# Redesigning a minibinder against a single-stranded DNA-binding protein

The target is a single-stranded DNA-binding protein from Lactobacillales: MNQFSGIGRVVRQIELIETPQGNNVINNVLAIPKRRNTNEQSADFIPFVVWGKTAELMHQYVKKGHQIGVSGHFQSRHYTNKQEQTVYVVELVVESITFTQSHGSDREDSDLTPESLAELFQ

The starting binder is a helical protein of 89 residues: NLFEFFAKIFKKLDDYERLEFMFDMSDTLKELAKSGKDKKYVLKLLKDYIKALKEVAENSDNPSLAQILRKQVDIIKELYEEVEEEENQ

Here is the predicted structure of the unmutated complex.
């Protein structure tokens, strides 16, 4: 059995990408609070992928910072980094989403533009 | 210097905020690199940013955070090399 169920916050801007095969995909990170610790500085960060119709629903209803329920299974993969080392990655394949009470904070993201960044470091 | 600026920012943030900032900053740096302007400055930014990310990853007691940070370091190193090649054309 390979099953995950959890509740966490989406860390990154939701971006729906179409593969060359015409399949929709989202890659992101879910922040899951550790145990009973209510200190928001303590979380497990779980990379996840979601495909197809479920990805479309996530893109439609979920924003960065929103808390969601997910279920799915874990998958491993690997790649070779610049130091020619094999890196093994485990990610969550999301199969279903439960939309919690949707009072996600739309964070005001920022004055981080290329122009403002250039000015800060000159 | 730019490394100390990034390090001060990361020091003030909790782990969620560190990842959020990292993703936002990485996206901003990619946009700056694509503009084709100020390539020497962009290379300095990327180099110091990479150093700051490595510092956060090395000092973290959160393995899932550290793993994601190290992956991003690899991505930003690749961006650095792309900008460096364009400057040396």
């Amino acid at each position: 059995m390979n099953q995950f169920s959890g509740i966490g916050r989406v860390v990154r801007q939701i971006e729906l990408i179409e593969t060359p095969q015409g399949n929709n995909v989202i890659n992101n990170v879910l922040a899951i609070p550790k145990r009973r610790n209510t200190n928001e500085q303590s979380a497990d960060f779980i990379p996840f992928v979601v495909w197809g119709k479920t990805a479309e629903l996530m893109h439609q209803y979920v924003k960065k910072g929103h808390q969601i329920g997910v279920s799915g299974h874990f998958q491993s993969r690997h790649y070779t980094n610049k130091q020619e080392q094999t890196v093994y990655v485990v990610e969550l394949v999301v199969e279903s989403i439960t939309f919690t009470q949707s009072h996600g904070s739309d964070r005001e993201d920022s004055d981080l533009t290329p122009e403002s960044l250039a000015e800060l470091f000159q | 210097n730019l490394f100390e600026f990034f390090a001060k920012i990361f020091k003030k943030l909790d782990d969620y905020e560190r990842l959020e900032f990292m993703f936002d900053m990485s996206d901003t740096l990619k946009e700056l690199a694509k503009s084709g302007k100020d390539k020497k400055y962009v290379l300095k930014l990327l180099k110091d940013y990479i150093k700051a990310l490595k510092e956060v990853a090395e000092n973290s007691d959160n393995p899932s955070l550290a793993q994601i940070l190290r992956k991003q370091v690899d991505i930003i190193k690749e961006l650095y090399e792309e900008v460096e090649e364009e400057e040396n054309q």

Binder helices 2 and 4 lie across a hydrophobic patch formed by target V11, V29, A31 and F45, flanked by the basic R12 and K64. The target's C-terminal tail, from L112 to F121, rests against helices 2 and 3. All structures here are computed, as is every verdict on whether binding rises, falls or holds. Each design is built on, and compared with, the best so far, which I call the template.

## D27R/E31D

In helix 2, D27 forms a salt bridge with target R12, while E31 grazes target P114. The variant behaves in the prediction as the template's equal and is set aside. R27 pairs with target E15, and D31 makes no lasting contact. One salt bridge plausibly substitutes for another.

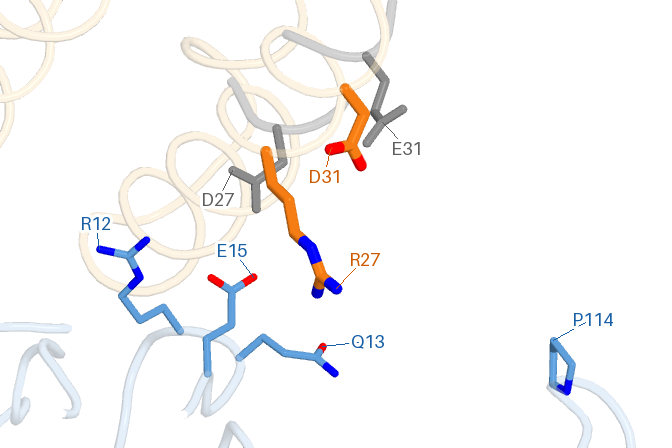
D27R/E31D near target R12, Q13, E15 and P114, with old side chains gray, new ones orange and target residues blue. These views use one predicted model apiece and draw its polar contacts as dashes; the text goes by what most predictions agree on, which may be fewer bonds.

## L19M/Y41K

L19 in helix 2 leans on target F45, and Y41 in helix 3 on target F121. Introduce both changes and the predicted binding does not shift, so the template stays. M19 keeps F45 and reaches target V11, although binder Y16 loses F45. K41 still meets F121, probably through its aliphatic stem.

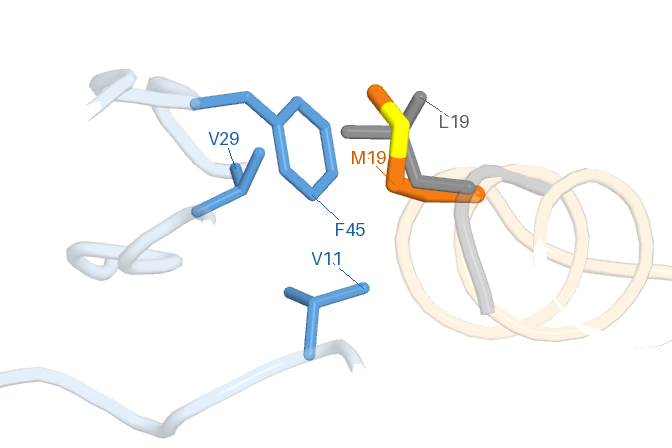
L19M with target V11, V29 and F45.

## E20R/I68L

E20 lies against target K64 and near target D109. I68, in helix 4, covers target V29, F45 and P47. With these changes, the binder is expected to bind less tightly, and both are dropped. R20 puts a positive charge beside K64, and L68 retains only V29. Repulsion or poorer packing could each account for the loss.

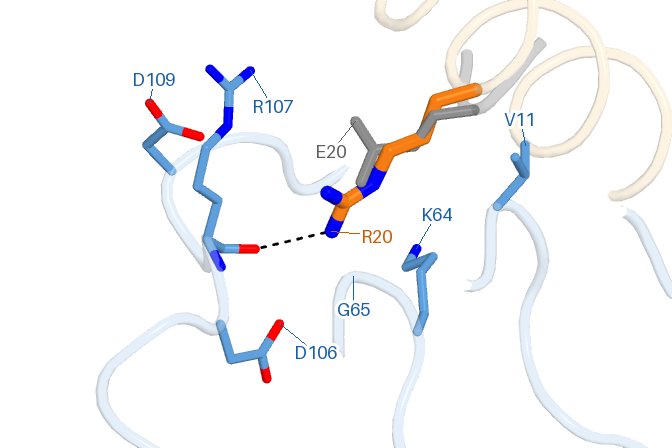
E20R with target V11, K64, G65, D106, R107 and D109.

## E31M/S64N

E31 only skims target P114, but binder S64 sits against target F45 and hydrogen-bonds to its backbone. Predicted binding deteriorates sharply, and the design is discarded. No reliable complex emerges, so there are no new contacts to read. I suspect N64 is too large for the serine's close approach, though M31 cannot be excluded.

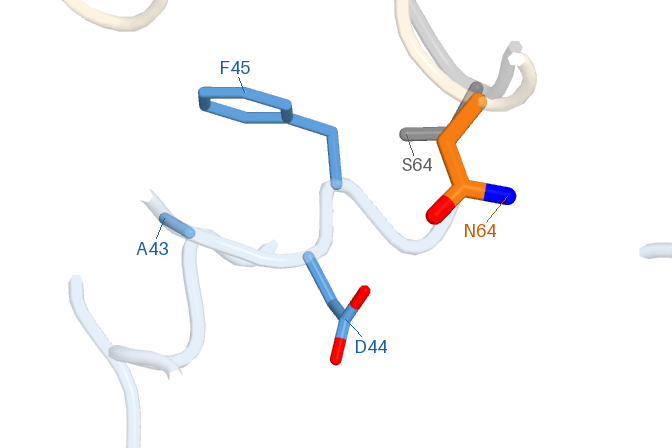
S64N with target A43, D44 and F45.

## F5K/D74Q

F5 in helix 1 brushes target L120, and D74 in helix 4 has no stable partner. The variant is modelled as equivalent to the template, which stays. K5 loosely approaches target L120, F121 and Q122, and Q74 grazes target Q83. Such faint contacts probably contribute little.

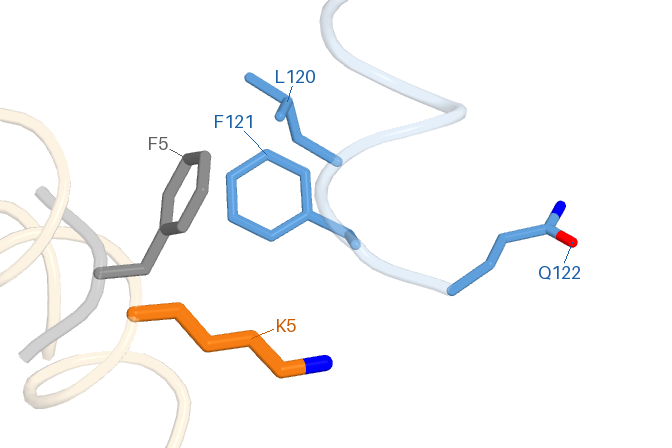
F5K with target L120, F121 and Q122.

## Y16P/L65V

Y16 spans target R9, V11, A31 and F45 and hydrogen-bonds to the backbone of target V10. L65 also rests on F45. Introduce this pair and you get a steep decline in predicted binding, with no dependable placement of the binder, so neither is kept. Proline removes the ring and hydroxyl and probably distorts helix 2, while the shorter valine may also loosen the grip on F45.

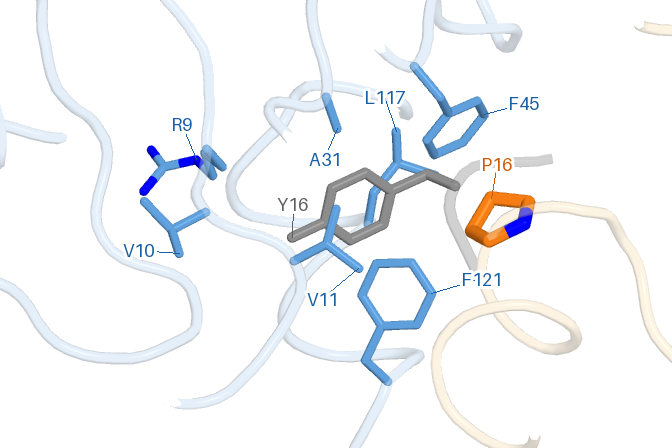
Y16P with target R9, V10, V11, A31, F45, L117 and F121.

## L32M/E81I

L32 just reaches target P114, while E81 in helix 4 makes no consistent contact. With these changes, the binder is expected to bind about as tightly, and the template stands. M32 settles against target P114 and L117, and I81 finds no partner. Extra packing on this stretch of the tail apparently adds little.

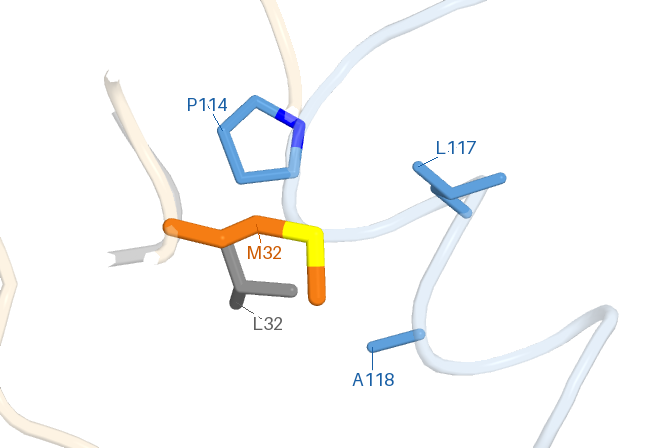
L32M with target P114, L117 and A118.

## L2W/S64D

L2 in helix 1 has no regular partner, whereas binder S64 bonds to the backbone of target F45. Predicted binding falls far below the template's, and the design is dropped. Again no trustworthy complex forms. Aspartate lacks serine's hydroxyl donor and would bring negative charge near target D44. Both substitutions at 64 accompany large losses, which points to the serine, although neither is tested alone.

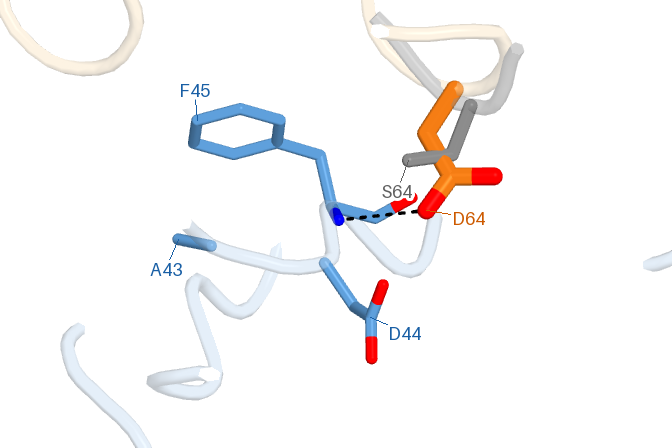
S64D with target A43, D44 and F45.

## D24S/Q67E

D24 forms a salt bridge with target K64, and Q67 in helix 4 has no fixed partner. The variant is computed to match the template and is not carried forward. The binder shifts position, and neither new side chain holds a contact. The D24 salt bridge seems dispensable in this setting.

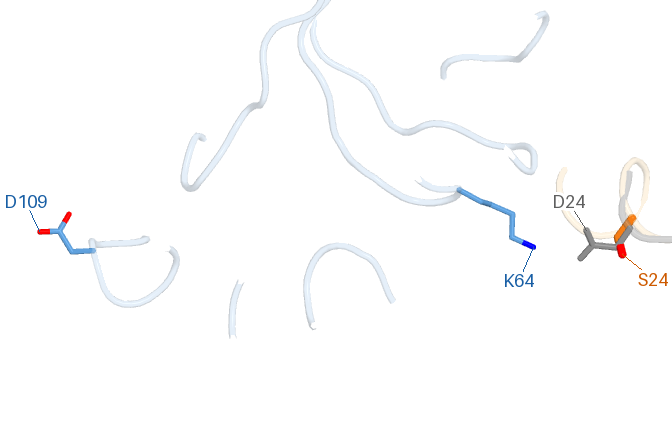
D24S with target K64 and D109.

## E31L/Q67R

E31 brushes target P114, and Q67 is essentially free of the target. Introduce these changes and predicted binding is unmoved, as is the template. L31 still only grazes P114, and R67 engages nothing. Tolerance of both aspartate and leucine at 31 strengthens the suspicion that S64N caused the earlier loss.

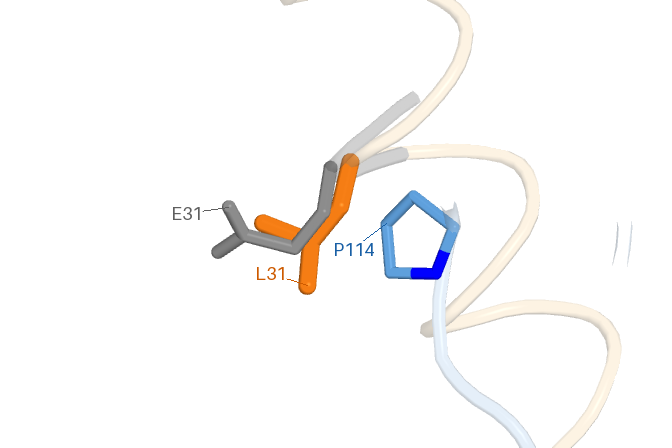
E31L with target P114.

## F5K/T28K

F5 lightly touches target L120. T28, in helix 2, hydrogen-bonds to the backbone of target L112 and lies against target T113 and P114. With this pair, the binder is expected to bind more tightly, and it becomes the template.

K5 now rests on L120 and bonds to its backbone, K28 merely skims L112, and binder Y16 gains target R107. The tail may be settling into a better arrangement. Since F5K made no difference alongside D74Q, T28K or the combination may matter, but neither change is isolated.

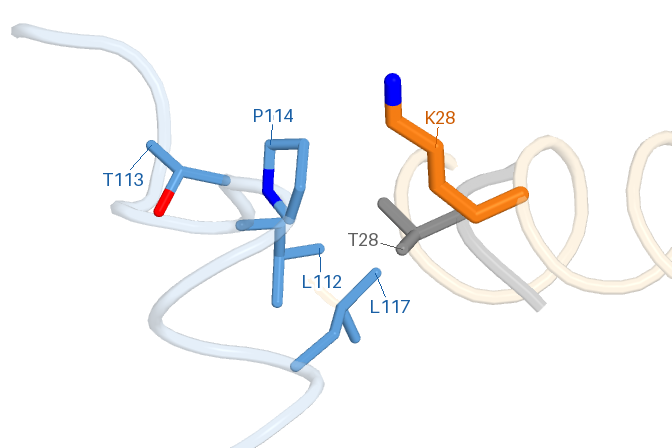
T28K with target L112, T113, P114 and L117.

## E17D/Q72E

E17 in helix 2 grazes target R107, and Q72 in helix 4 has no lasting contact. Predicted binding improves, and this design becomes the template, carrying F5K/T28K with it.

D17 forms a salt bridge with R107, and E72 another with target R12. Binder D15 gains a hydrogen bond to target S42, and Y16 gains target V10 and the G65 backbone, while Y16 and N62 leave target F45. Pairing the arginines that border the hydrophobic patch is the likely benefit, though the credit cannot be divided.

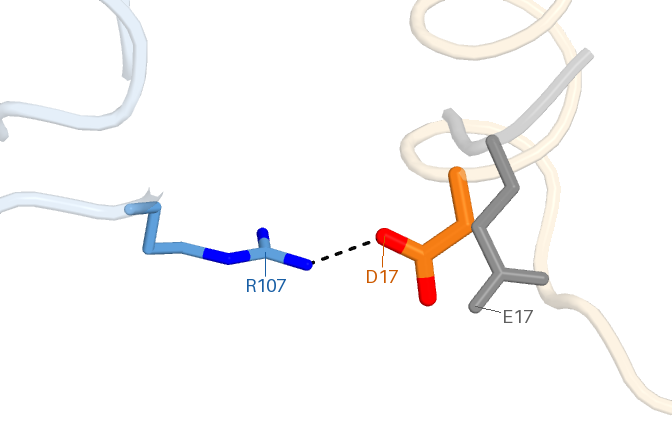
E17D with target R107.

## L19F/M25I

In this template, L19 contacts target V11 and F45, and M25 contacts target L112, L117 and F121. The variant is modelled as a severely compromised binder, with no credible docking, and is discarded. Position 19 accepted flexible methionine earlier, but a rigid ring may crowd it. Alternatively, the shorter, branched I25 may fail to hold the tail.

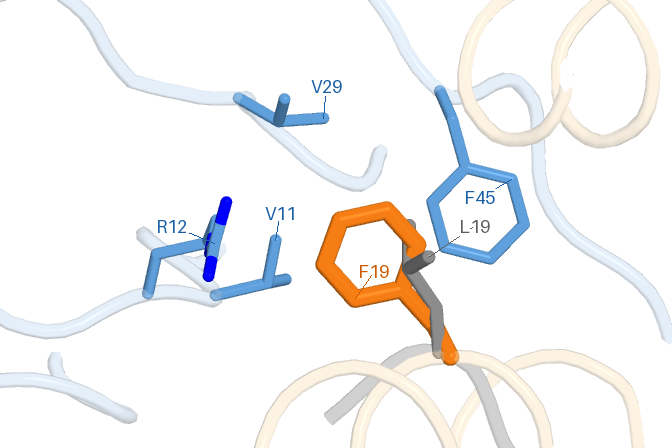
L19F with target V11, R12, V29 and F45.

## S26W/Q67I

S26 in helix 2 brushes target R12, and Q67 now brushes target Y88. Introduce these changes and you get a large decline in predicted binding, so the template stays. W26 still only grazes R12, and I67 holds no contact. Binder D15 loses target S42, Y16 loses target V10 and G65, and D27 approaches the like-charged target E15. Tryptophan's bulk may disturb the fit, but the contacts do not explain so large a loss.

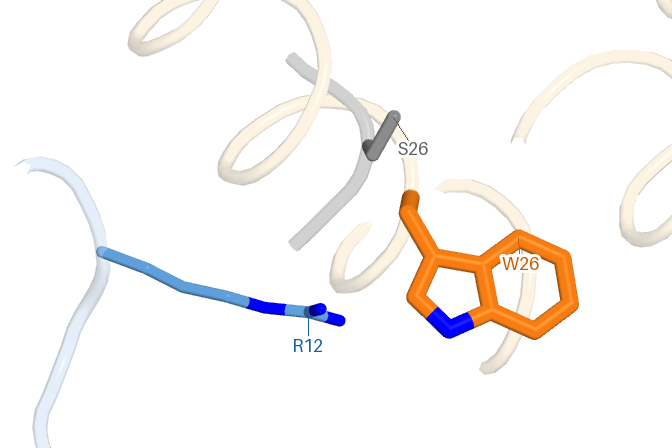
S26W with target R12.

## L2Y/D15E

L2 now lies against target L120 and F121, while D15 bonds to target S42 and rests on target F45. With these changes, the binder is expected to bind just as tightly, and the template is retained. Y2 moves to target E119. E15 keeps both partners and adds a bond to the target A43 backbone. Binder K5 and L29 lose packing on the tail and N62 loses S42, so gains and losses may cancel.

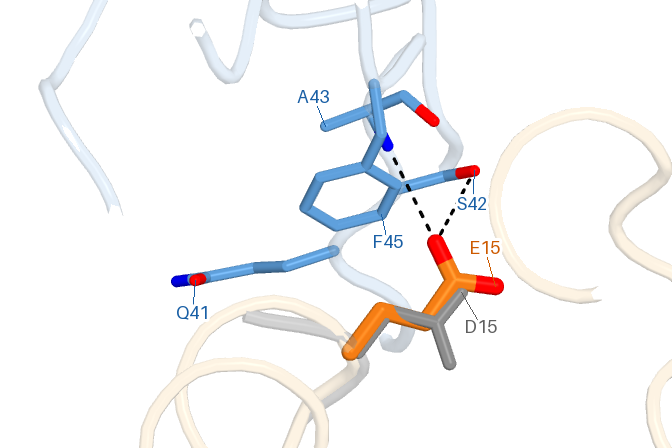
D15E with target Q41, S42, A43 and F45.

## L2Y/E78D

L2 contacts target L120 and F121, and E78 in helix 4 lies against target K82. Predicted binding holds steady, leaving the template in place. Y2 only skims L120, and D78 keeps K82. The bonds from binder D15 to target S42 and from Y16 to target G65 disappear without evident cost, so their loss alone probably does not explain the S26W/Q67I result.

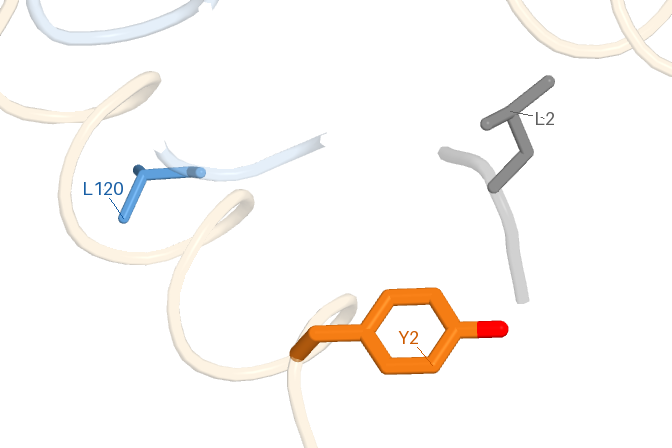
L2Y near target L120, with the old binder laid onto the new pose.

## The final design

The best design is F5K/E17D/T28K/Q72E, predicted to bind far better than the start, with a confidently modelled interface: NLFEKFAKIFKKLDDYDRLEFMFDMSDKLKELAKSGKDKKYVLKLLKDYIKALKEVAENSDNPSLAQILRKEVDIIKELYEEVEEEENQ

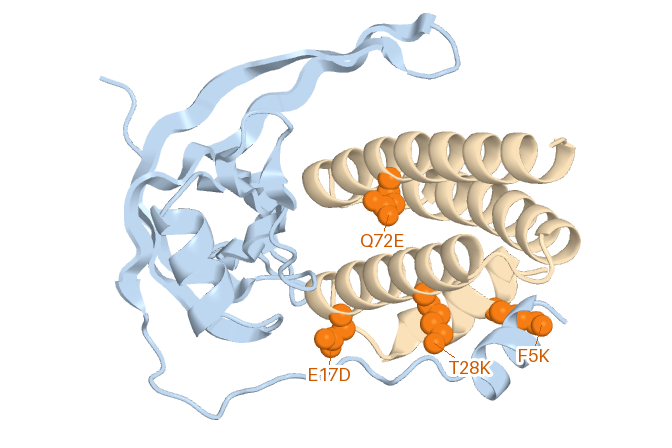
The final complex, with the target pale blue, the binder pale orange and side chains that differ from the start as orange spheres.

## What this target wants from a binder

The predictions favor a close hydrophobic fit over target V11, V29, A31 and F45. The binder supplies it with aromatic Y16 and F23, leucine or methionine at 19, and aliphatic L65 and I68. Hydrogen bonds to the target backbone from Y16, N62 and a small hydroxyl at 64 appear to fix the register.

Around that patch, they favor acidic side chains: binder D17 and E20 toward target R107, E20 and D24 toward target K64, and D27 and E72 toward target R12. Not every salt bridge seems essential. The target's tail is held by hydrophobic binder residues, including L2, F6, M25, L29 and L45, with lysines favored as a pair at 5 and 28. Binder positions 31 and 81 look permissive.

Because every change came with a partner, the cautions are inferences. The predictions argue most consistently against asparagine or aspartate at binder position 64. They also warn against proline at 16, arginine at 20 and large rings at 19 or 26, and against swapping the aliphatic residues at 25, 65 and 68 for differently shaped ones.